Fitting a helical minibinder to a peptidase M1 C-terminal domain

The chemical problem at this site was how to cover a helical surface where greasy side chains sit among charged and polar ones. Burying the greasy groups is generally favorable, but taking water away from a polar group costs energy unless the binder supplies a partner. The target was a peptidase M1 alanyl aminopeptidase C-terminal domain-containing protein from Burkholderiales.

Target sequence: MAVAIEHPAFKMNNPNRVRSVIHAFCLNNPASFHQADGSGYAFCAESVLALDPINPQVAARLARGLDRWRHFAQPYQGHMLSALKQVAACETLSADVKEVVSKALAS

Starting binder, 82 residues: SYEDYILELIYYFLLLYTSDDEKLYEELKEKIIKLFKNIPRKLARILLKRYERFFDNISGNKIKKRIFKEILEEMKKILEEN

Modelled complex:
């Protein structure tokens, strides 16, 4: 699904709106998030790691997009697992994100 | 705050990643590069390292792949010059 961009999208100065769009990517844009090559999951993992030192609560919310990885068929399951492991490998991971990722991996 | 800059940068990456409107790709590239110049150098290096593999492996049409590669190259140039 194409994200329609108009000039108002370039005036996105409201941090709550930006957070909502990021969360919608993981929750409400399943075609872009659930790609067979795993690129949507990789984007999610990189975004979690980028946000974690700045706002662990937002990063943790984003990481929850990977929670249900065991419910997906291959190749999606394997790519989601790889994304979770990528996040979990960070030595400086916040307690908020670590809790989310640890629970997802243990499920 | 730097949180706002990082969220806006991720939002532009998301728009570029999901958009089929190729007319916006060059404009999004320019906005990403401009925003990247306003981020502290230590944070910018972290972002480059985190997204480098994603940019190199992104799926999509040929134009989208080229734009992401150009963004990566410009981000590297910015950090080398500073």
């Amino acid at each position: 699904m194409a994200v329609a961009i108009e000039h108002p999208a370039f005036k996105m100065n409201n941090p709550n709106r930006v957070r909502s769009v990021i969360h919608a990517f993981c929750l409400n844009n399943p075609a872009s998030f659930h790609q067979a090559d795993g690129s949507g999951y990789a984007f999610c993992a990189e975004s979690v790691l980028a946000l974690d030192p700045i706002n662990p609560q937002v990063a943790a919310r984003l990481a929850r997009g990977l929670d249900r990885w065991r419910h997906f068929a291959q190749p999606y399951q394997g790519h989601m697992l790889s994304a979770l492991k990528q996040v979990a490998a960070c030595e400086t991971l916040s307690a908020d994100v670590k809790e989310v990722v640890s629970k997802a991996l243990a499920s | 705050s730097y949180e706002d800059y990082i969220l806006e940068l991720i939002y532009y990456f998301l728009l570029l990643y999901t958009s089929d409107d190729e007319k916006l790709y060059e404009e999004l590239k320019e906005k990403i590069i401009k925003l990247f110049k306003n981020i502290p150098r230590k944070l910018a290096r972290i972002l480059l390292k985190r997204y480098e593999r994603f940019f190199d492996n992104i799926s999509g049409n040929k134009i989208k792949k080229r734009i992401f590669k150009e963004i990566l190259e410009e981000m590297k140039k910015i950090l080398e010059e500073n």

All structures and binding effects here were computed, and none was tested experimentally. A script chose the changes, making each variant from the best design up to that point, called the working design. The binder initially met the target mainly through its first and third helices.

1. The variant put arginine in place of Leu7, methionine in place of Tyr12 and valine in place of Tyr51. Leu7 had packed on target Leu51, Tyr12 had grazed target Ala9 and Phe10, and Tyr51 had touched target Phe43 and Glu46 while hydrogen-bonding to Ser47. Owing to these changes, the complex was predicted to weaken, and they were dropped. No reliable pose emerged. A charge at a greasy contact and the loss of a ring were both plausible causes, but could not be separated.

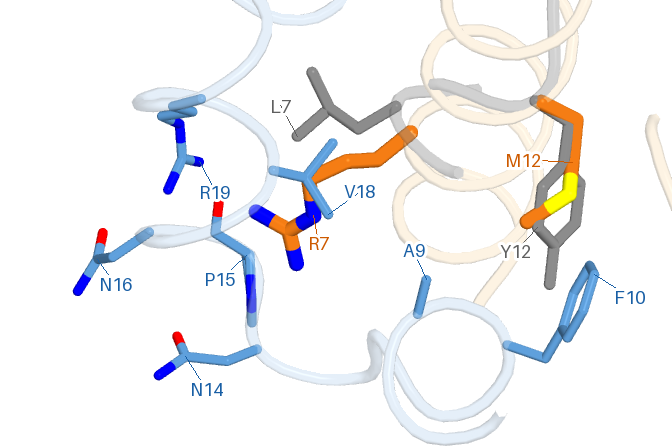
Arginine at 7 and methionine at 12 are overlaid on the earlier pose near target Ala9, Phe10, Val18 and Arg19, with old side chains gray, new ones orange and target residues blue. Dashes in these pictures mark polar contacts in a single prediction; the discussion ignores those that don't recur across predictions.

2. Tyrosine went in place of Leu43, phenylalanine in place of Tyr51 and leucine in place of Phe54. Leu43 had touched target Ile54, Tyr51 target Phe43, Glu46 and Ser47, and Phe54 target Ser39 and Phe43. The predicted effect on binding was favorable, and this became the working design. In a shifted pose, Tyr43 still met target Ile54, Phe51 kept only target Phe43, and Leu54 lay against target Ala42, Phe43 and Glu46. Better nonpolar packing may have outweighed the lost hydrogen bonds, though no single change could be credited.

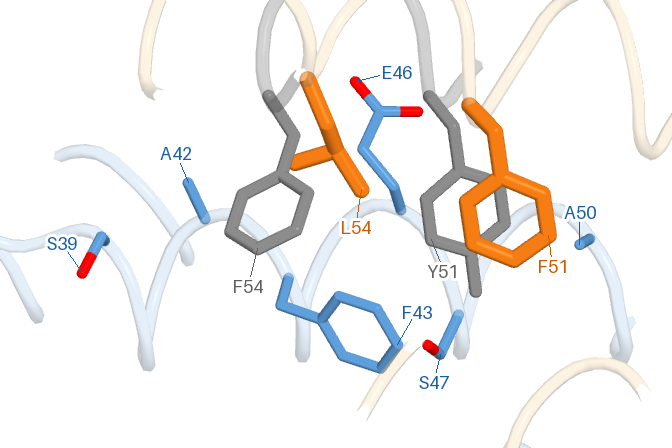
Leucine at 54 and phenylalanine at 51 are shown with target Ala42, Phe43, Glu46 and Ser47.

3. Alanine was tried in place of Tyr11, which had packed on target Ala9, Met12, Val21 and Ile22 and hydrogen-bonded to the Ala9 backbone. Relative to the working design, this seemed to strongly disfavor complex formation in the model, so tyrosine stayed. Ala11 made no lasting contact, and the pose shifted. A methyl group presumably could not fill the ring's space, and it offered no hydroxyl.

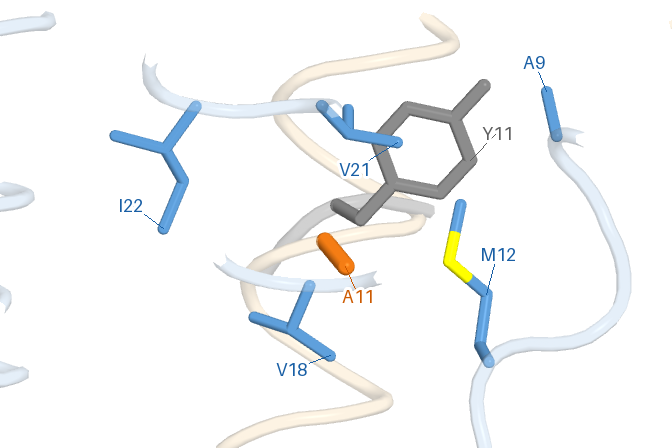
Alanine in place of Tyr11 is shown with target Ala9, Met12, Val21 and Ile22.

4. Histidine went in place of Arg50, which had lain along target Glu46, Leu49 and Ala50 and formed a salt bridge with Glu46. With this change, the complex was predicted to hold about as before, and arginine was retained. The pose shifted, with His50 touching target Glu46, Ser47 and Ala50 and hydrogen-bonding to Ser47. One polar interaction may have compensated for the other.

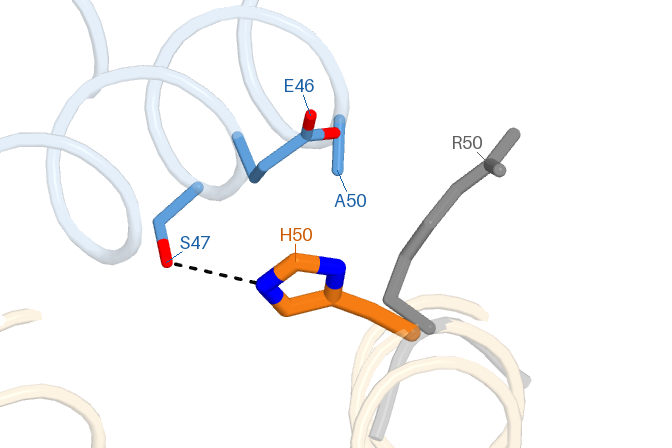
Histidine in place of Arg50 is shown with target Glu46, Ser47 and Ala50, with the old binder overlaid on the new pose.

5. Methionine was put in place of Leu47, which had only brushed target Ala50. The computed effect on binding was unfavorable, and the change was discarded. Met47 brushed the same residue, while binder Leu7 lost target Ile22 and binder Ile46 lost target Ala50. So marginal a contact did not explain the result well.

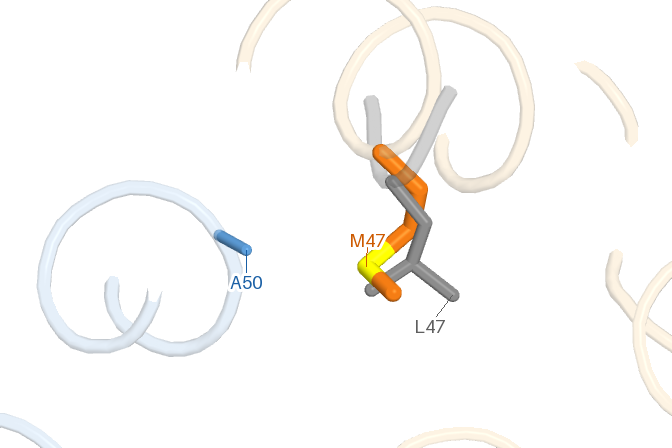
Methionine in place of Leu47 is shown beside target Ala50.

6. Isoleucine went in place of Leu14, a first-helix residue resting on target Phe25 and Phe43. Compared with the working design, this was predicted to disfavor the complex, so leucine remained. Ile14 touched target Val21, Ala24 and Phe25 in a shifted pose, and both it and binder Ile10 lost target Phe43. Isoleucine is the same size as leucine but branches nearer the backbone, which probably spoiled the fit between the rings.

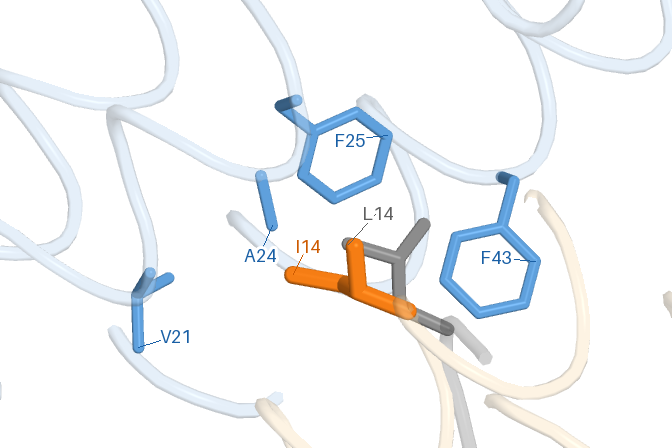
Isoleucine in place of Leu14 is shown with target Val21, Ala24, Phe25 and Phe43.

7. This variant had isoleucine in place of Leu24, asparagine in place of Leu28 and leucine in place of Phe51. Leu24 had touched target Phe10, Leu28 had no stable contact, and Phe51 had packed on target Phe43. As a result of the changes, the modeled complex weakened greatly, and none was kept. None of the new side chains held on to the target. Losing contact with both rings probably mattered, and asparagine may also have unsettled the second helix.

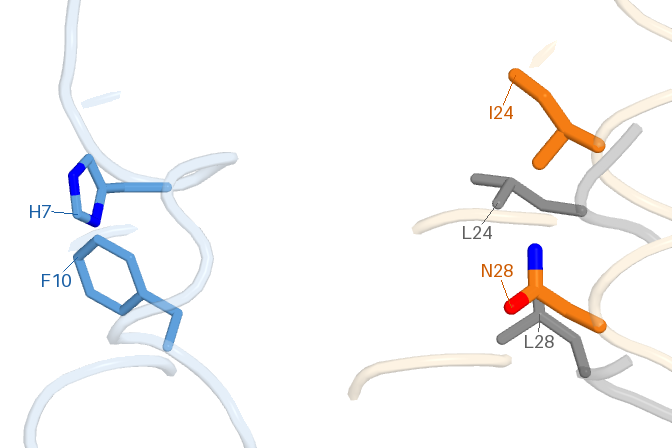
Isoleucine at 24 and asparagine at 28 are shown with target His7 and Phe10.

8. Glutamate went in place of both Asp4 and Tyr17, and glutamine in place of Arg50. Asp4 had touched target Pro15 and paired with Arg19, Tyr17 had packed on target Ser39 and Phe43, and Arg50 had paired with target Glu46. The predicted effect was strongly unfavorable, and the set was dropped. The model found no dependable pose. A carboxylate beside target Phe43 and the lost Glu46 salt bridge were both reasonable suspects.

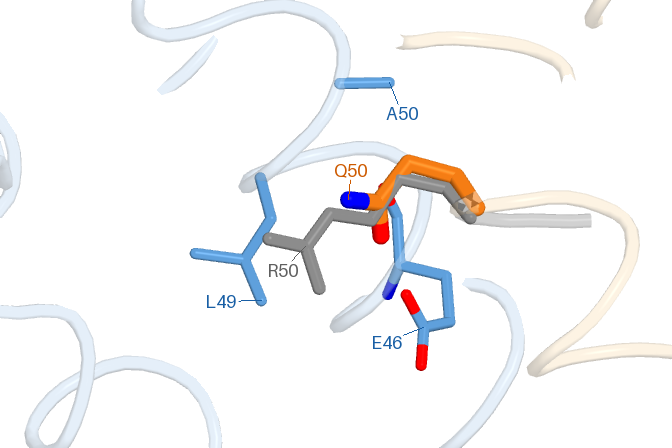
Glutamine in place of Arg50 is overlaid on the earlier pose near target Glu46, Leu49 and Ala50.

9. Isoleucine was tried in place of Arg50, the residue spanning target Glu46, Leu49 and Ala50. Against the working design, it appeared to disfavor binding in the model and was not kept. Ile50 packed on target Phe43 and Ala50, and the binder shifted. The new hydrophobic contacts apparently did not repay the loss of the salt bridge.

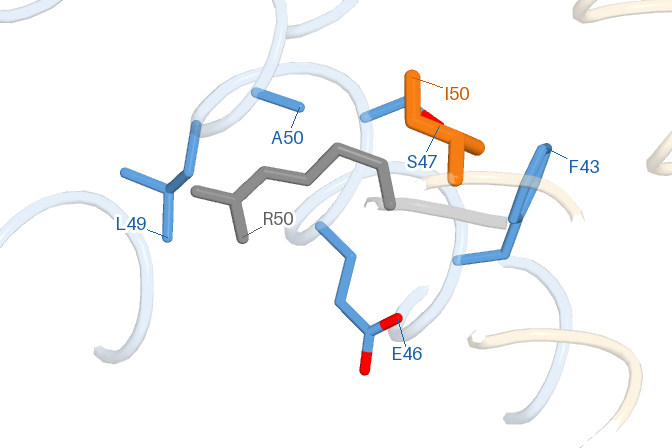
Isoleucine in place of Arg50 is shown with target Phe43, Glu46 and Ala50.

10. Isoleucine went in place of Phe51, whose ring had met target Phe43. Owing to this change, the complex was expected to weaken, so phenylalanine stayed. Ile51 had no persistent target contact, much like leucine in variant 7. This suggested that the position needed an aromatic ring's reach as well as its hydrophobicity.

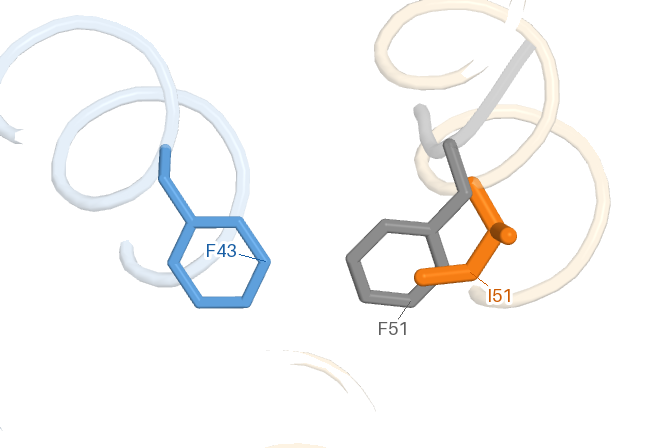
Isoleucine in place of Phe51 is shown with target Phe43.

11. Arginine was put in place of Leu54, which had packed on target Ala42, Phe43 and Glu46. The computed effect on binding was strongly unfavorable, and leucine was retained. No credible pose remained. Although target Glu46 offered an opposite charge nearby, a long charged side chain was probably a poor match for the nonpolar surface beside it.

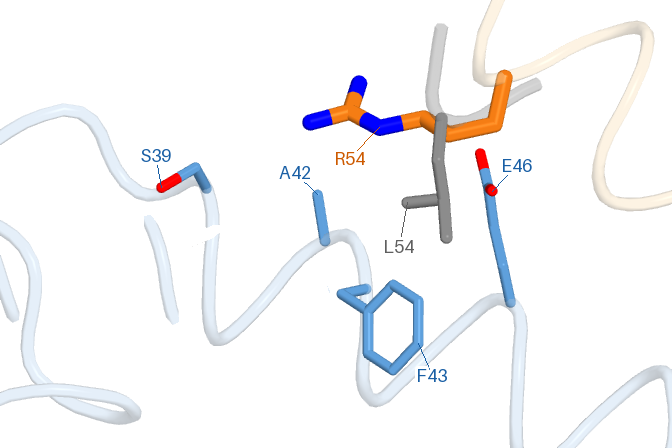
Arginine in place of Leu54 is shown with target Ser39, Ala42, Phe43 and Glu46.

12. Proline went in place of Leu14, the contact to target Phe25 and Phe43. Relative to the working design, this was predicted to disfavor the complex heavily, and it was discarded. The binder had no well-defined pose. Proline lacks the backbone NH that a helix needs, so it likely distorted the first helix while also removing leucine's packing.

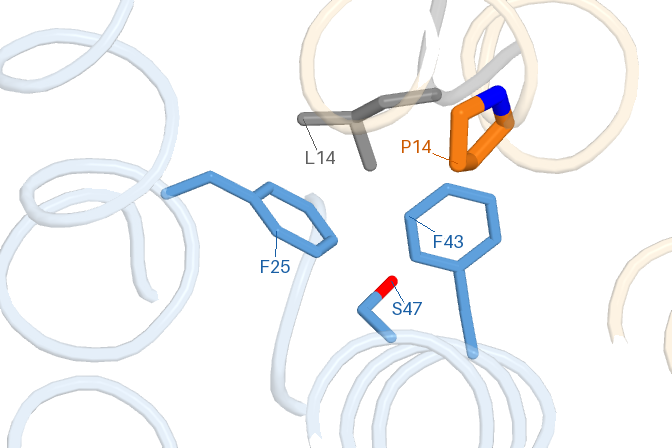
Proline in place of Leu14 is overlaid on the earlier pose near target Phe25, Phe43 and Ser47.

13. Aspartate was tried in place of Glu3, which had formed a salt bridge with target Arg19 and both touched and hydrogen-bonded to Asn55. With this change, the predicted complex weakened, so glutamate stayed. Asp3 kept only the hydrogen bond. Its charge was the same, but one methylene less probably left it short of target Arg19.

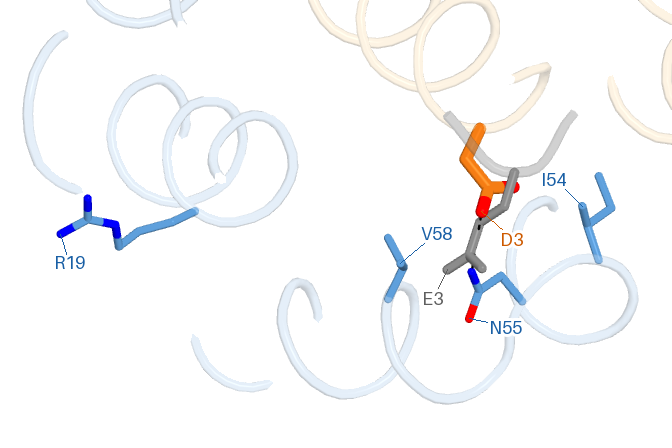
Aspartate in place of Glu3 is shown with target Arg19, Ile54 and Asn55.

14. Methionine went in place of Arg50, the salt-bridge partner of target Glu46. The modeled effect on binding was unfavorable, and it was not adopted. Met50 touched target Phe43, Glu46, Ser47 and Ala50, while the pose shifted and binder Tyr11 left target Met12 and Val21. Methionine could mimic arginine's flexible stem but presumably could not replace its polar tip.

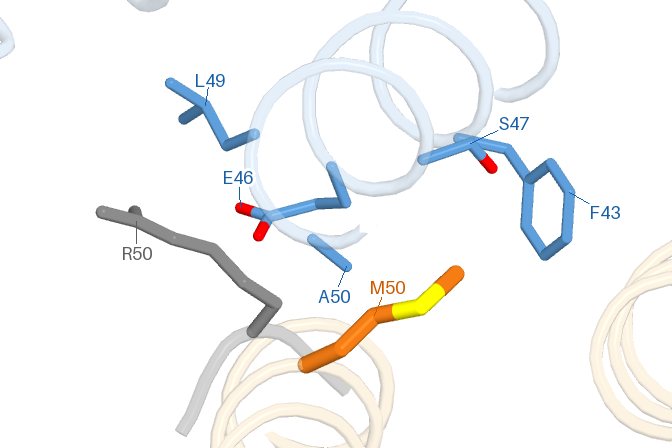
Methionine in place of Arg50 is shown with target Phe43, Glu46, Ser47 and Ala50.

15. Valine was put in place of Glu8, which had rested on target Val18. Compared with the working design, this seemed to leave predicted binding essentially unaffected, and glutamate remained. Val8 only skimmed target Met12 and Val18, and other contacts were both gained and lost. The position apparently contributed little in this pose.

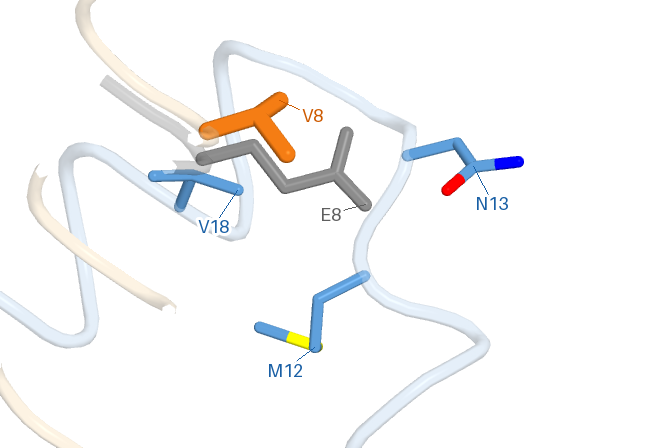
Valine in place of Glu8 is shown with target Met12, Asn13 and Val18.

16. This variant had tyrosine in place of Glu8, alanine in place of Leu24 and glutamate in place of Arg53. Glu8 had touched target Val18, Leu24 target Phe10, and Arg53 had formed a salt bridge with target Glu46. Owing to these changes, the complex was predicted to weaken sharply, and all were dropped. No pose could be trusted. The reversed charge may have repelled target Glu46, although added bulk at 8 or lost packing at 24 could also have contributed.

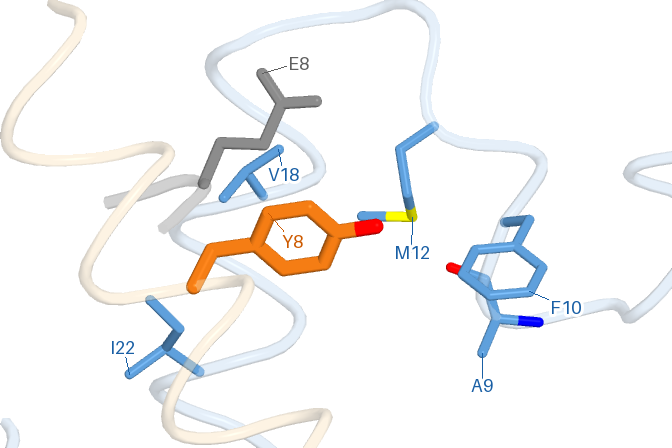
Tyrosine in place of Glu8 is overlaid on the earlier pose near target Phe10, Met12, Val18 and Ile22.

17. Phenylalanine went in place of Arg50, which had contacted target Glu46, Leu49 and Ala50. Its computed effect on binding was unfavorable, so arginine stayed. In a shifted pose, Phe50 touched target Glu46, Ser47 and Ala50, as histidine had, but made no hydrogen bond. Together with isoleucine and methionine, this pointed to a need for a polar interaction here.

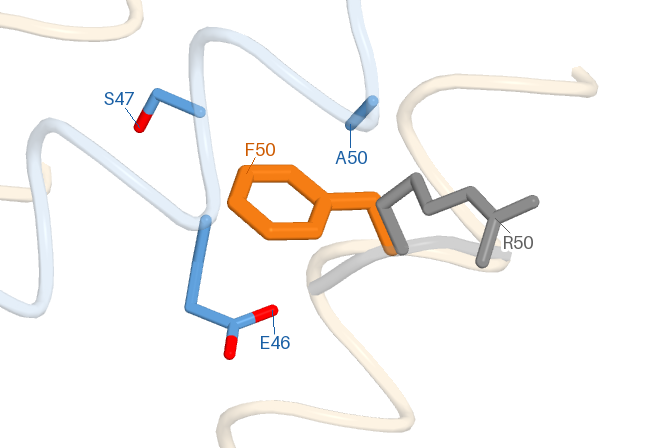
Phenylalanine in place of Arg50 is shown with target Glu46, Ser47 and Ala50, with the old binder overlaid on the new pose.

18. Alanine was tried in place of Ile6, which had packed on target Ile54. Relative to the working design, this was predicted to favor complex formation, and it was carried forward. Ala6 hardly reached target Ile54, but binder Glu3 now packed there, losing its hydrogen bond to target Asn55, and binder Asp4 paired with target Arg17. The smaller, helix-friendly residue may have let the first helix settle more comfortably.

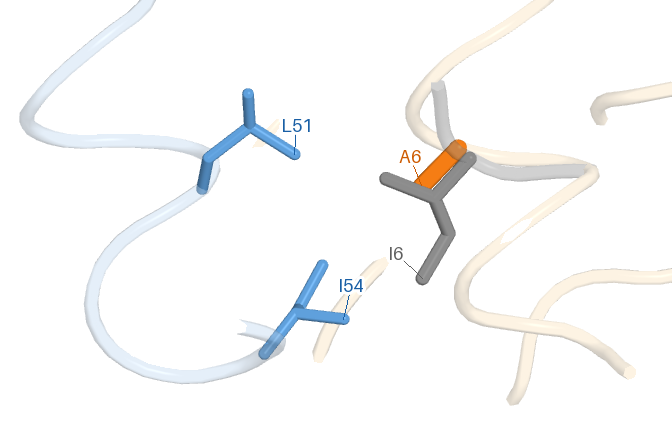
Alanine in place of Ile6 is shown with target Leu51 and Ile54.

19. Valine went in place of Phe55, a third-helix residue with no sustained target contact. With this change, the modeled complex strengthened, and the variant became the working design. Val55 also stayed clear of the target. Binder Glu3 regained target Asn55 and binder Glu27 met target Ile5, while binder Asp4 lost target Arg17. The effect was probably indirect, and the contacts did not explain it.

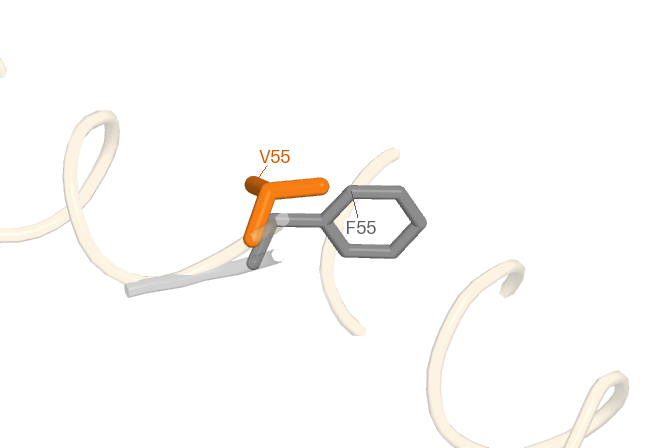
Valine in place of Phe55 is shown with no target residue close enough to draw.

Variant 19 was the best design overall, with a confidently modeled interface and far better predicted binding than the start. It carried alanine at 6, tyrosine at 43, phenylalanine at 51, leucine at 54 and valine at 55.

Final sequence: SYEDYALELIYYFLLLYTSDDEKLYEELKEKIIKLFKNIPRKYARILLKRFERLVDNISGNKIKKRIFKEILEEMKKILEEN

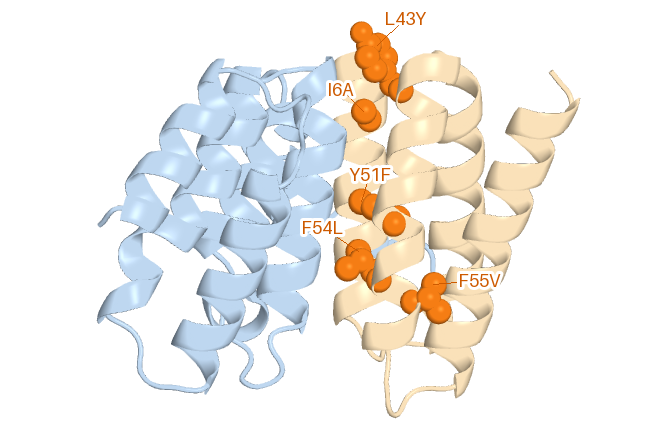
The whole final complex is shown with the target pale blue, the binder pale orange and the side chains that differ from the start as orange spheres.

The predictions favored a binder that surrounded target Phe43 with nonpolar and aromatic side chains, supplied by Ile10, Phe13, Leu14, Tyr17, Phe51 and Leu54. Within that cluster they preferred leucine at 14, a ring at 51 and leucine over arginine at 54. Binder Leu7 and Ile10 covered target Leu51, and binder Tyr2 and Tyr43 met target Ile54, where a small residue at binder position 6 fared better than isoleucine. Position 11 favored tyrosine's bulk, although its partners had moved to target His7 and Phe10 by the final model.

At the polar edge, the predictions favored glutamate over aspartate at binder position 3, near target Asn55, and arginine or a hydrogen-bonding histidine at 50. Binder Arg50 and Arg53 both paired with target Glu46 in the final model. The changes that the predictions argued against were purely hydrophobic residues at 50, proline or isoleucine at 14, removal of the rings at 11 or 51, and new charges in the cluster around target Phe43.